Mutating a minibinder against a Blastococcus DUF3168 protein

This site on the DUF3168 domain-containing protein from Blastococcus presents a binder with mixed chemistry. Tyrosines and a valine lie on its strands, with acidic side chains and a glycine-rich loop nearby. Covering such a surface displaces water from both nonpolar and charged groups, and the charged ones then need new partners. All structures and binding outcomes here were computed, and none was measured experimentally.

Target sequence: MISSALLQYLDSIGIVVYGRTGNDAFLEDLPDQPVAAVAAFTRPGGADTDGGHGYDEPAVQFLVRGNKANPATPGRARAGYTRAVAIRDALHGLSGVTIAEGTDDEVYVVQCLATQSEPTNIGDDPDDRPRWSVPFRLEVYRPTALRP

Starting minibinder, 75 residues: NNASGDNAGMSPSERKKLYRGARRLAKHFKSQKKVRNSPRGREAIREFERLIDSGTLTDADVDRFHREERAVRRQ

Here is the predicted structure of the unmutated complex.
């Protein structure tokens, strides 16, 4: 799953904590806790939905929620923005790498491109926690041995 | 199911996907300075494009090309 593979990559470079104690990154869900959190969602938008023959063009959206009370985040209105930028900058232009290697999510990234120049503020949630959207379009390859 | 991985039972739509993906991979690998500056990389690209142009490409050929690219990048 491409969204899981990307979260594993972001964990490996220290931007999120995913799939282990202290996790603040989540697959296909943005839970109420922790307050500062990241979620990755696979979105419709590929040119071909079945991905046939290992090449696919998936779309992934990251939602980044800020904590206004977090002392490491200057400017309460922009809580979470710095992390959203870090995610964008880490993934934009990612190319020629295998991510999530050795897992069921292993995939070769041909190209990963942010579809917006900066994170988009999508408004606070009901608890006044800012949320930022960071969308991407990818080209990926899964060798035959990695396809069911 | 396709136990051999060849394209003998491939629909026109599946064949179109195979060649679209193959052309994108070839373009990507040619854009890599390390790959195109490597004799091994250039030979892998030539063979892969020959298979594309002759219309004989299979899933196994794409897997092999991917393995060659990874091997060149690790040098």
């Amino acid at each position: 799953m491409i969204s899981s593979a990307l979260l594993q990559y972001l964990d490996s470079i220290g931007i999120v904590v995913y799939g282990r104690t202290g996790n603040d990154a989540f697959l296909e869900d943005l839970p109420d806790q922790p307050v500062a959190a990241v979620a990755a969602f696979t979105r419709p938008g590929g040119a071909d939905t079945d991905g046939g023959h290992g090449y696919d063009e998936p779309a992934v959206q990251f939602l980044v929620r800020g904590n206004k009370a977090n002392p490491a985040t200057p400017g309460r209105a922009r809580a979470g923005y710095t992390r959203a930028v870090a995610i964008r900058d880490a993934l934009h232009g990612l190319s020629g790498v295998t991510i999530a290697e050795g897992t069921d999510d292993e995939v070769y990234v041909v190209q990963c491109l942010a579809t917006q120049s900066e994170p988009t503020n999508i408004g606070d949630d009901p608890d006044d926690r800012p949320r930022w959207s960071v969308p991407f379009r990818l080209e990926v390859y899964r060798p035959t041995a990695l396809r069911p | 199911n396709n136990a051999s991985g060849d394209n003998a039972g491939m629909s026109p739509s599946e064949r179109k996907k195979l060649y679209r993906g193959a052309r994108r991979l070839a373009k990507h690998f040619k854009s890599q300075k390390k790959v195109r500056n490597s004799p091994r990389g250039r030979e892998a690209i030539r063979e892969f494009e020959r298979l594309i142009d002759s219309g004989t490409l299979t899933d196994a050929d794409v897997d092999r090309f991917h393995r060659e690219e990874r091997a060149v990048r690790r040098q």

The starting design met the target mainly through helices 1 and 4. On helix 1, binder K17, R20 and R24 formed salt bridges with target acids, while L25, H28 and F29 lay against the patch formed by target Y108, V110 and Y141. On helix 4, binder V62 and H66 joined that patch, and D63 hydrogen-bonded to target Y141 and T144. Each trial was built on the current lead, the best design up to that point, and compared with it.

Trial 1 made E14D in helix 1, and predicted affinity fell. Binder E14 had rested against target H53 and made a backbone hydrogen bond to it. Aspartate keeps the charge but is one carbon shorter, which may have disturbed that contact. The variant could not be placed reliably on the target, so the cause stayed uncertain, and the mutation was dropped.

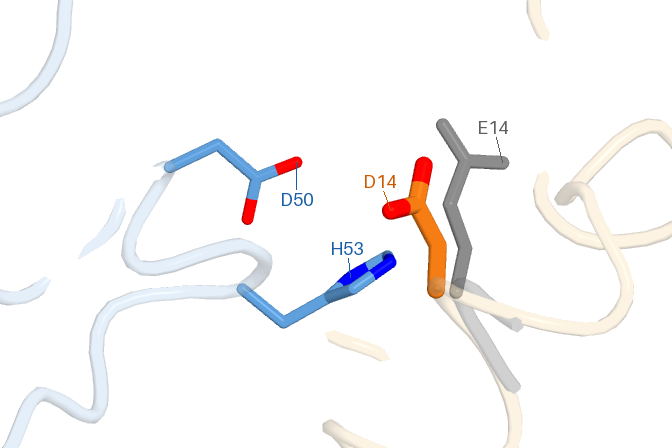
E14D, overlaid on the earlier pose near target D50 and H53, with the old side chain in gray, the new one in orange and target residues in blue. Each close-up shows one of several predicted models, with close polar atoms joined by dashes; a bond that most other predictions lack is treated as absent in the text.

Trial 2 made H66F in helix 4, with no clear change in predicted binding. Phenylalanine lay against target Y108, Y141 and P143, as histidine had. Elsewhere, binder M10 lost contact with target H53, K17 its salt bridge to target D48, and R24 its contact with target Y55. These losses may have offset any benefit from a less polar ring. The starting design remained the current lead.

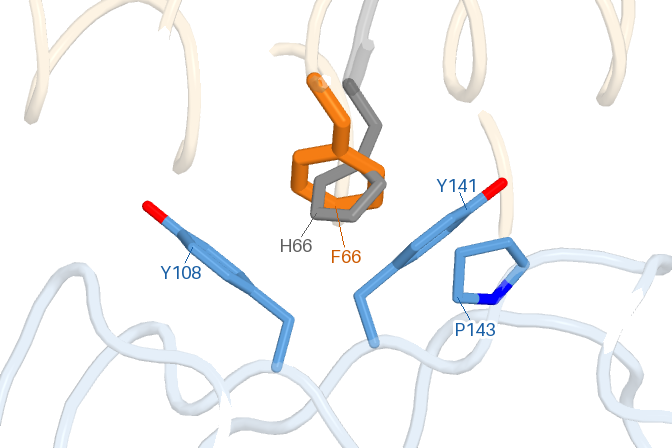
H66F with target Y108, Y141 and P143.

Trial 3, D6R, left predicted affinity about level. This position lay in the binder's N-terminal loop, and neither side chain held a lasting contact with the target, which probably explains why reversing the charge mattered so little. It was not kept.

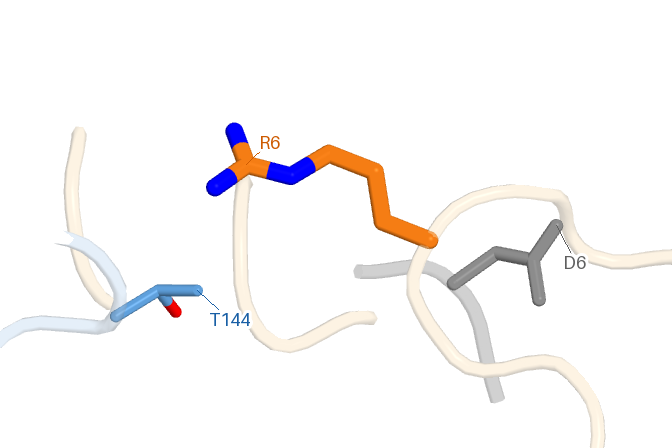
D6R and target T144, with the old binder overlaid on the new pose.

Trial 4 made E14Y and gave a predicted loss. No dependable binding arrangement emerged, so there were no new contacts to compare with those of binder E14 at target H53. Both a shorter acid and a bulky aromatic had now fared worse, suggesting that the starting design was sensitive to changes beside this target loop. E14 stayed.

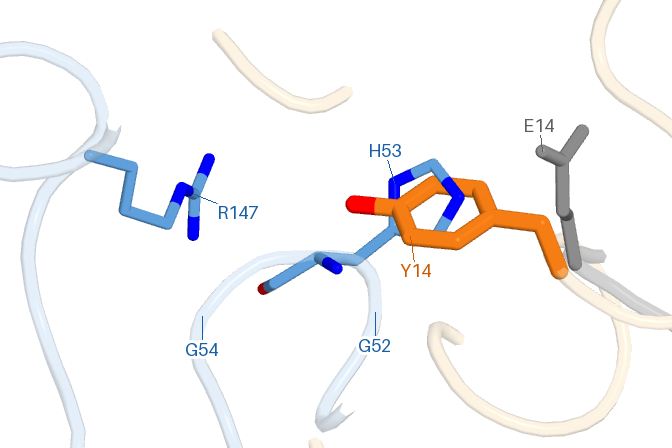
E14Y, overlaid on the earlier pose, with target G52, H53, G54 and R147.

Trial 5 combined K17R/R36A/H66F and produced a large predicted gain. In helix 1, binder K17 had touched target D48 and formed salt bridges with both D48 and D50, whereas R17 paired with D50 alone. Arginine's flat guanidinium group can offer a carboxylate paired hydrogen bonds, which may suit this acidic loop. Binder position 36, in helix 2, had no lasting target contact before or after, though alanine generally favors a helix. F66 again covered target Y108, Y141 and P143, and binder H28 no longer rested against target S95.

Because H66F alone had been neutral, the gain probably involved one or both of the other mutations, possibly together with F66. The contacts did not settle which. All three were carried forward in the current lead.

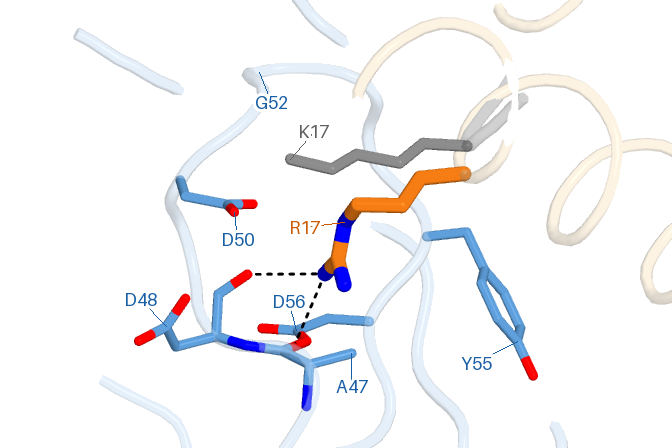
K17R with target A47, D48, D50, G52, Y55 and D56.

Trial 6 made R70N in helix 4, and predicted affinity rose sharply. Binder R70 had hydrogen-bonded to target T98 and formed a salt bridge with E101, while N70 only grazed target Y108. Binder E14 also stopped packing against target H53, and binder D59 lost its hydrogen bond to that histidine. These lost contacts do not explain a gain. One possibility is that immobilizing and partly desolvating a long, charged side chain had cost more than its interactions returned. R70N joined the current lead.

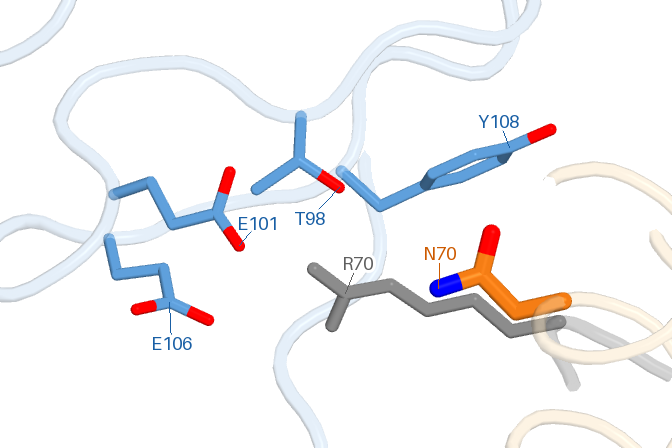
R70N with target T98, E101, E106 and Y108.

Trial 7 applied E14D to this background, and predicted binding was essentially unchanged. In the current lead, binder E14 sat near the like charge of target D50. D14 only brushed target H53, and binder D63 lost a hydrogen bond to target Y141. The mutation had been expected to hurt in trial 1, and was perhaps tolerated here because E14 no longer had a hold on H53 to lose. It was not adopted.

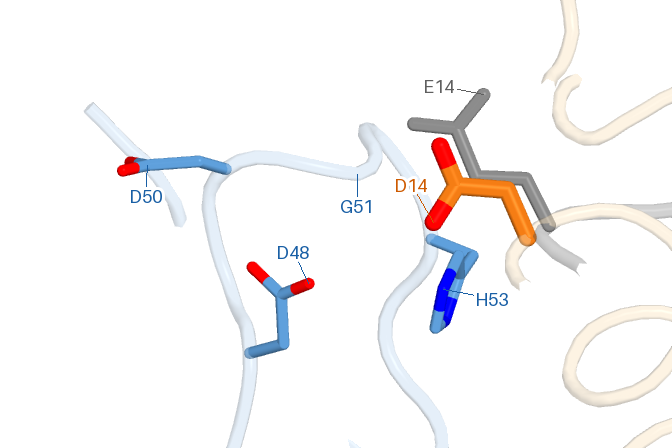
E14D with target D48, D50, G51 and H53.

Trial 8, L25V in helix 1, brought a large predicted loss. Binder L25 had packed against target Y141, and the valine variant had no reliable placement. Valine is also hydrophobic, but it is shorter and branches next to the backbone, which suits a helix less well. It may have failed to reach the tyrosine or unsettled the helix. Leucine was retained.

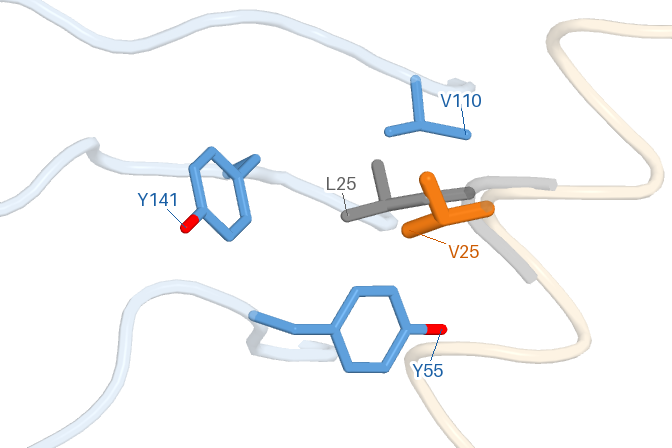
L25V, overlaid on the earlier pose, with target Y55, V110 and Y141.

Trial 9 combined R17Y/D59T/N70V, which lowered predicted affinity. Binder Y17 lay against target D48 and H53 and hydrogen-bonded to the D48 backbone, but the salt bridge to target D50 was gone. On helix 4, T59 lost the faint contact D59 had with target G52, H53 and G54, and V70 skimmed target Y108 much as N70 had. Binder R73 gained a hydrogen bond to Y108. Removing a positive charge beside an acidic loop was a plausible cause of the loss, although the mutations were not separated. None was kept.

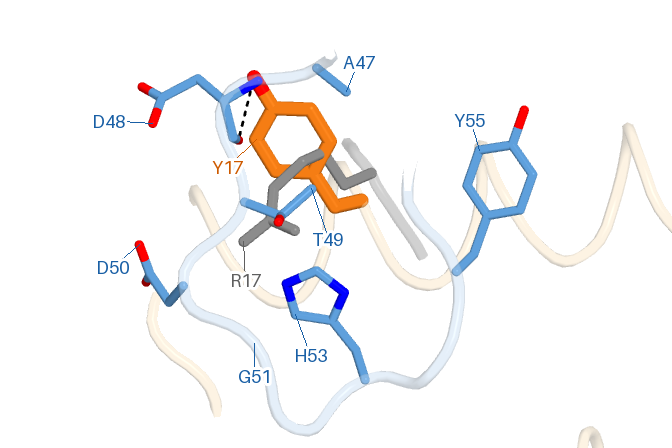
R17Y with target A47, D48, T49, D50, G51, H53 and Y55.

Trial 10 made E14Y/D59A/F66Q, and predicted affinity fell steeply. The modelled complex was too uncertain to show new contacts. Of the replaced binder residues, E14 had sat near target D50 and D59 had only brushed the glycine-rich loop, while F66 had covered target Y108, Y141 and P143. Putting a flexible, polar glutamine on those rings seemed the likeliest cause, but the other mutations could have contributed. The current lead stood.

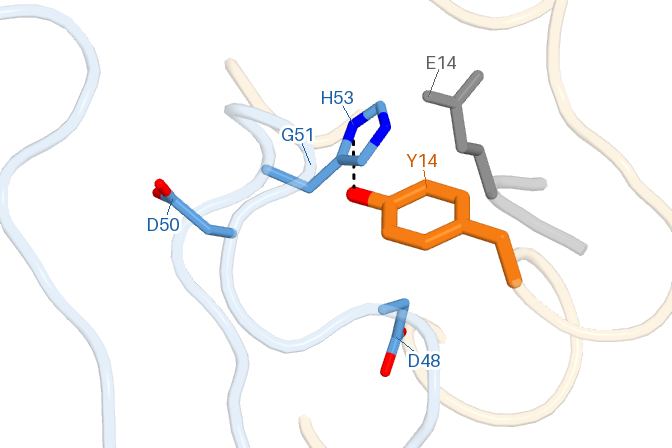
E14Y with target D48, D50, G51 and H53.

Trial 11, E14D/K30R/S54A, was expected neither to help nor to hurt. Binder D14 made a backbone hydrogen bond to target H53 but remained close to the negative charge of D50. Binder positions 30 in helix 1 and 54 in helix 3 had no persistent target contact with either side chain, consistent with the flat result. The mutations were set aside.

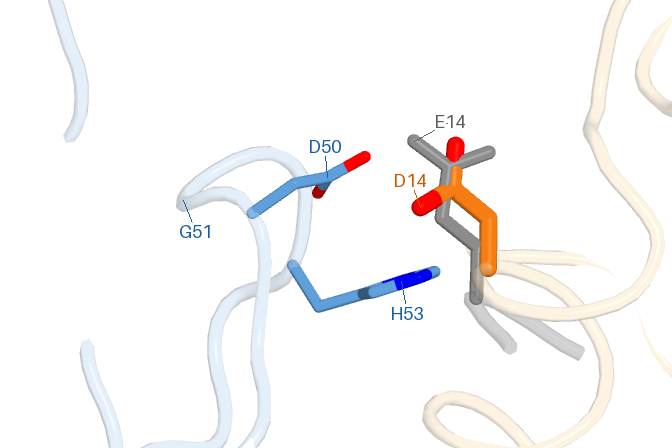
E14D with target D50, G51 and H53.

Trial 12 made D59T alone, and predicted affinity held steady. Binder D59 had lightly touched target G52, H53 and G54, and T59 still grazed G52 and H53, so the charge at this position appeared dispensable. This also pointed toward R17Y, N70V or the combination as the source of the loss in trial 9. D59 stayed.

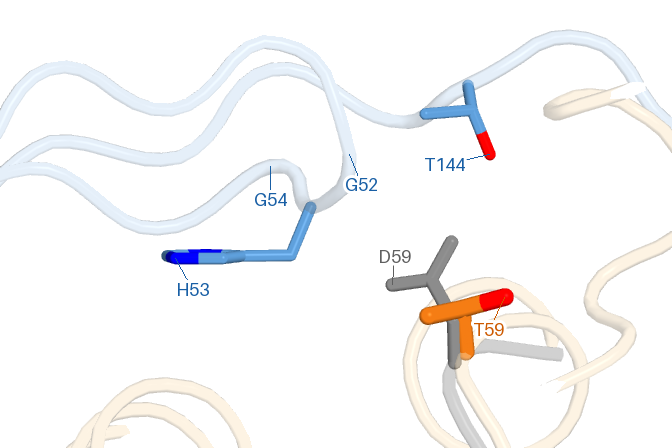
D59T with target G52, H53, G54 and T144.

Trial 13 introduced R24Q in helix 1, for a predicted loss. Glutamine preserved the packing against target Y55 but replaced the salt bridge to target E139 with a hydrogen bond. Binder D63 also lost its backbone hydrogen bond to target Y141. The result suggested that a neutral donor could not fully replace a positive charge opposite E139, and R24 was retained.

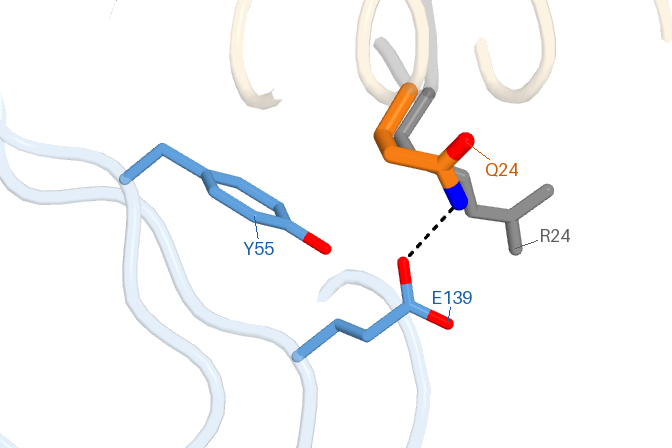
R24Q with target Y55 and E139.

Trial 14 combined D6R/E14D/D59T, with little effect on predicted binding. Binder R6 found no lasting partner. D14 touched target G51 and hydrogen-bonded to its backbone, though it was still near the like charge of D50, and T59 rested against target H53. Extra contacts with this loop apparently added little, and the current lead was unchanged.

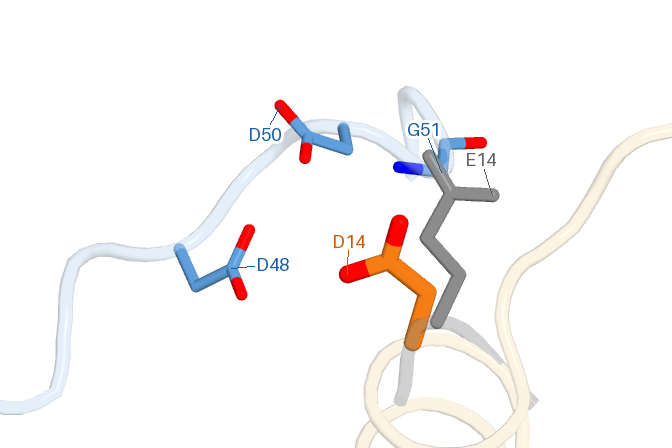
E14D with target D48, D50 and G51.

Trial 15 made R73Y in helix 4, and predicted affinity declined. Tyrosine kept the hydrogen bond to the backbone of target G96 but lost arginine's packing against target Y108. Elsewhere, binder E14 came against target G51 and away from D50, which was evidently not enough to compensate. A flexible arginine may serve both G96 and Y108 more easily than a rigid ring, and its charge may also suit this acidic surface. R73 stayed.

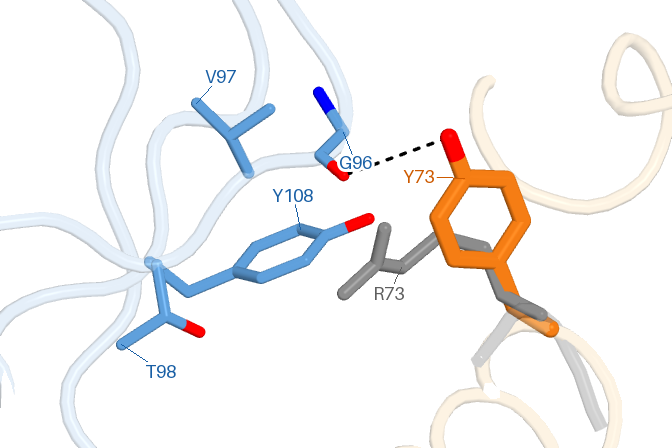
R73Y with target G96, V97, T98 and Y108.

Trial 16, R67A in helix 4, made no appreciable difference to predicted affinity. Binder R67 had only a glancing contact with target P148, and alanine had no steady one, so that interaction seemed to contribute little. The mutation was not carried forward.

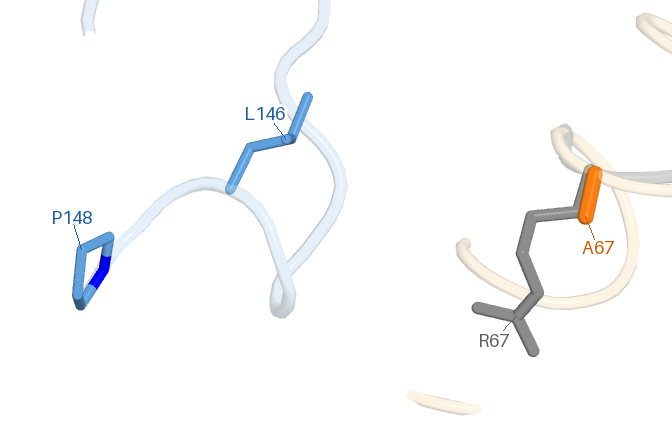
R67A with target L146 and P148.

The best design overall was the one from trial 6, carrying K17R/R36A/H66F/R70N. It showed a large predicted gain over the start, and its interface was modelled with confidence.

Final sequence: NNASGDNAGMSPSERKRLYRGARRLAKHFKSQKKVANSPRGREAIREFERLIDSGTLTDADVDRFFREENAVRRQ

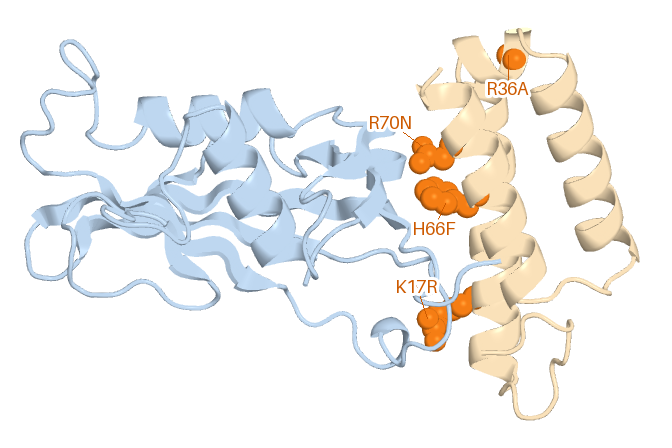
The whole final complex, with the target in pale blue, the binder in pale orange and the side chains that differ from the start as orange spheres.

For this target, the predictions favor nonpolar and aromatic cover over Y108, V110, Y141 and P143, supplied here by binder L25, H28, F29, V62 and F66. They prefer leucine to valine at position 25. At position 66, histidine and phenylalanine were comparable when tested directly, while the combination containing glutamine fared much worse. Binder D63 adds hydrogen bonds to target Y141 and T144, though like H28, F29 and V62 it was never varied.

Around that patch, the predictions favor arginine at binder position 24, opposite target E139, and at 73, reaching target G96 and Y108. They probably also favor a positive charge at 17, opposite target D50. Binder R20 and R74 formed further, untested salt bridges with target E57 and E101. Not every salt bridge was worth keeping, since the smaller, neutral asparagine was strongly preferred to arginine at binder position 70. Binder positions 6, 30, 54, 59 and 67 appeared tolerant, and no replacement at 14 brought a predicted gain. The changes to avoid, as modelled, are shortening the leucine on target Y141, removing the charge facing E139 and putting tyrosine at binder position 73.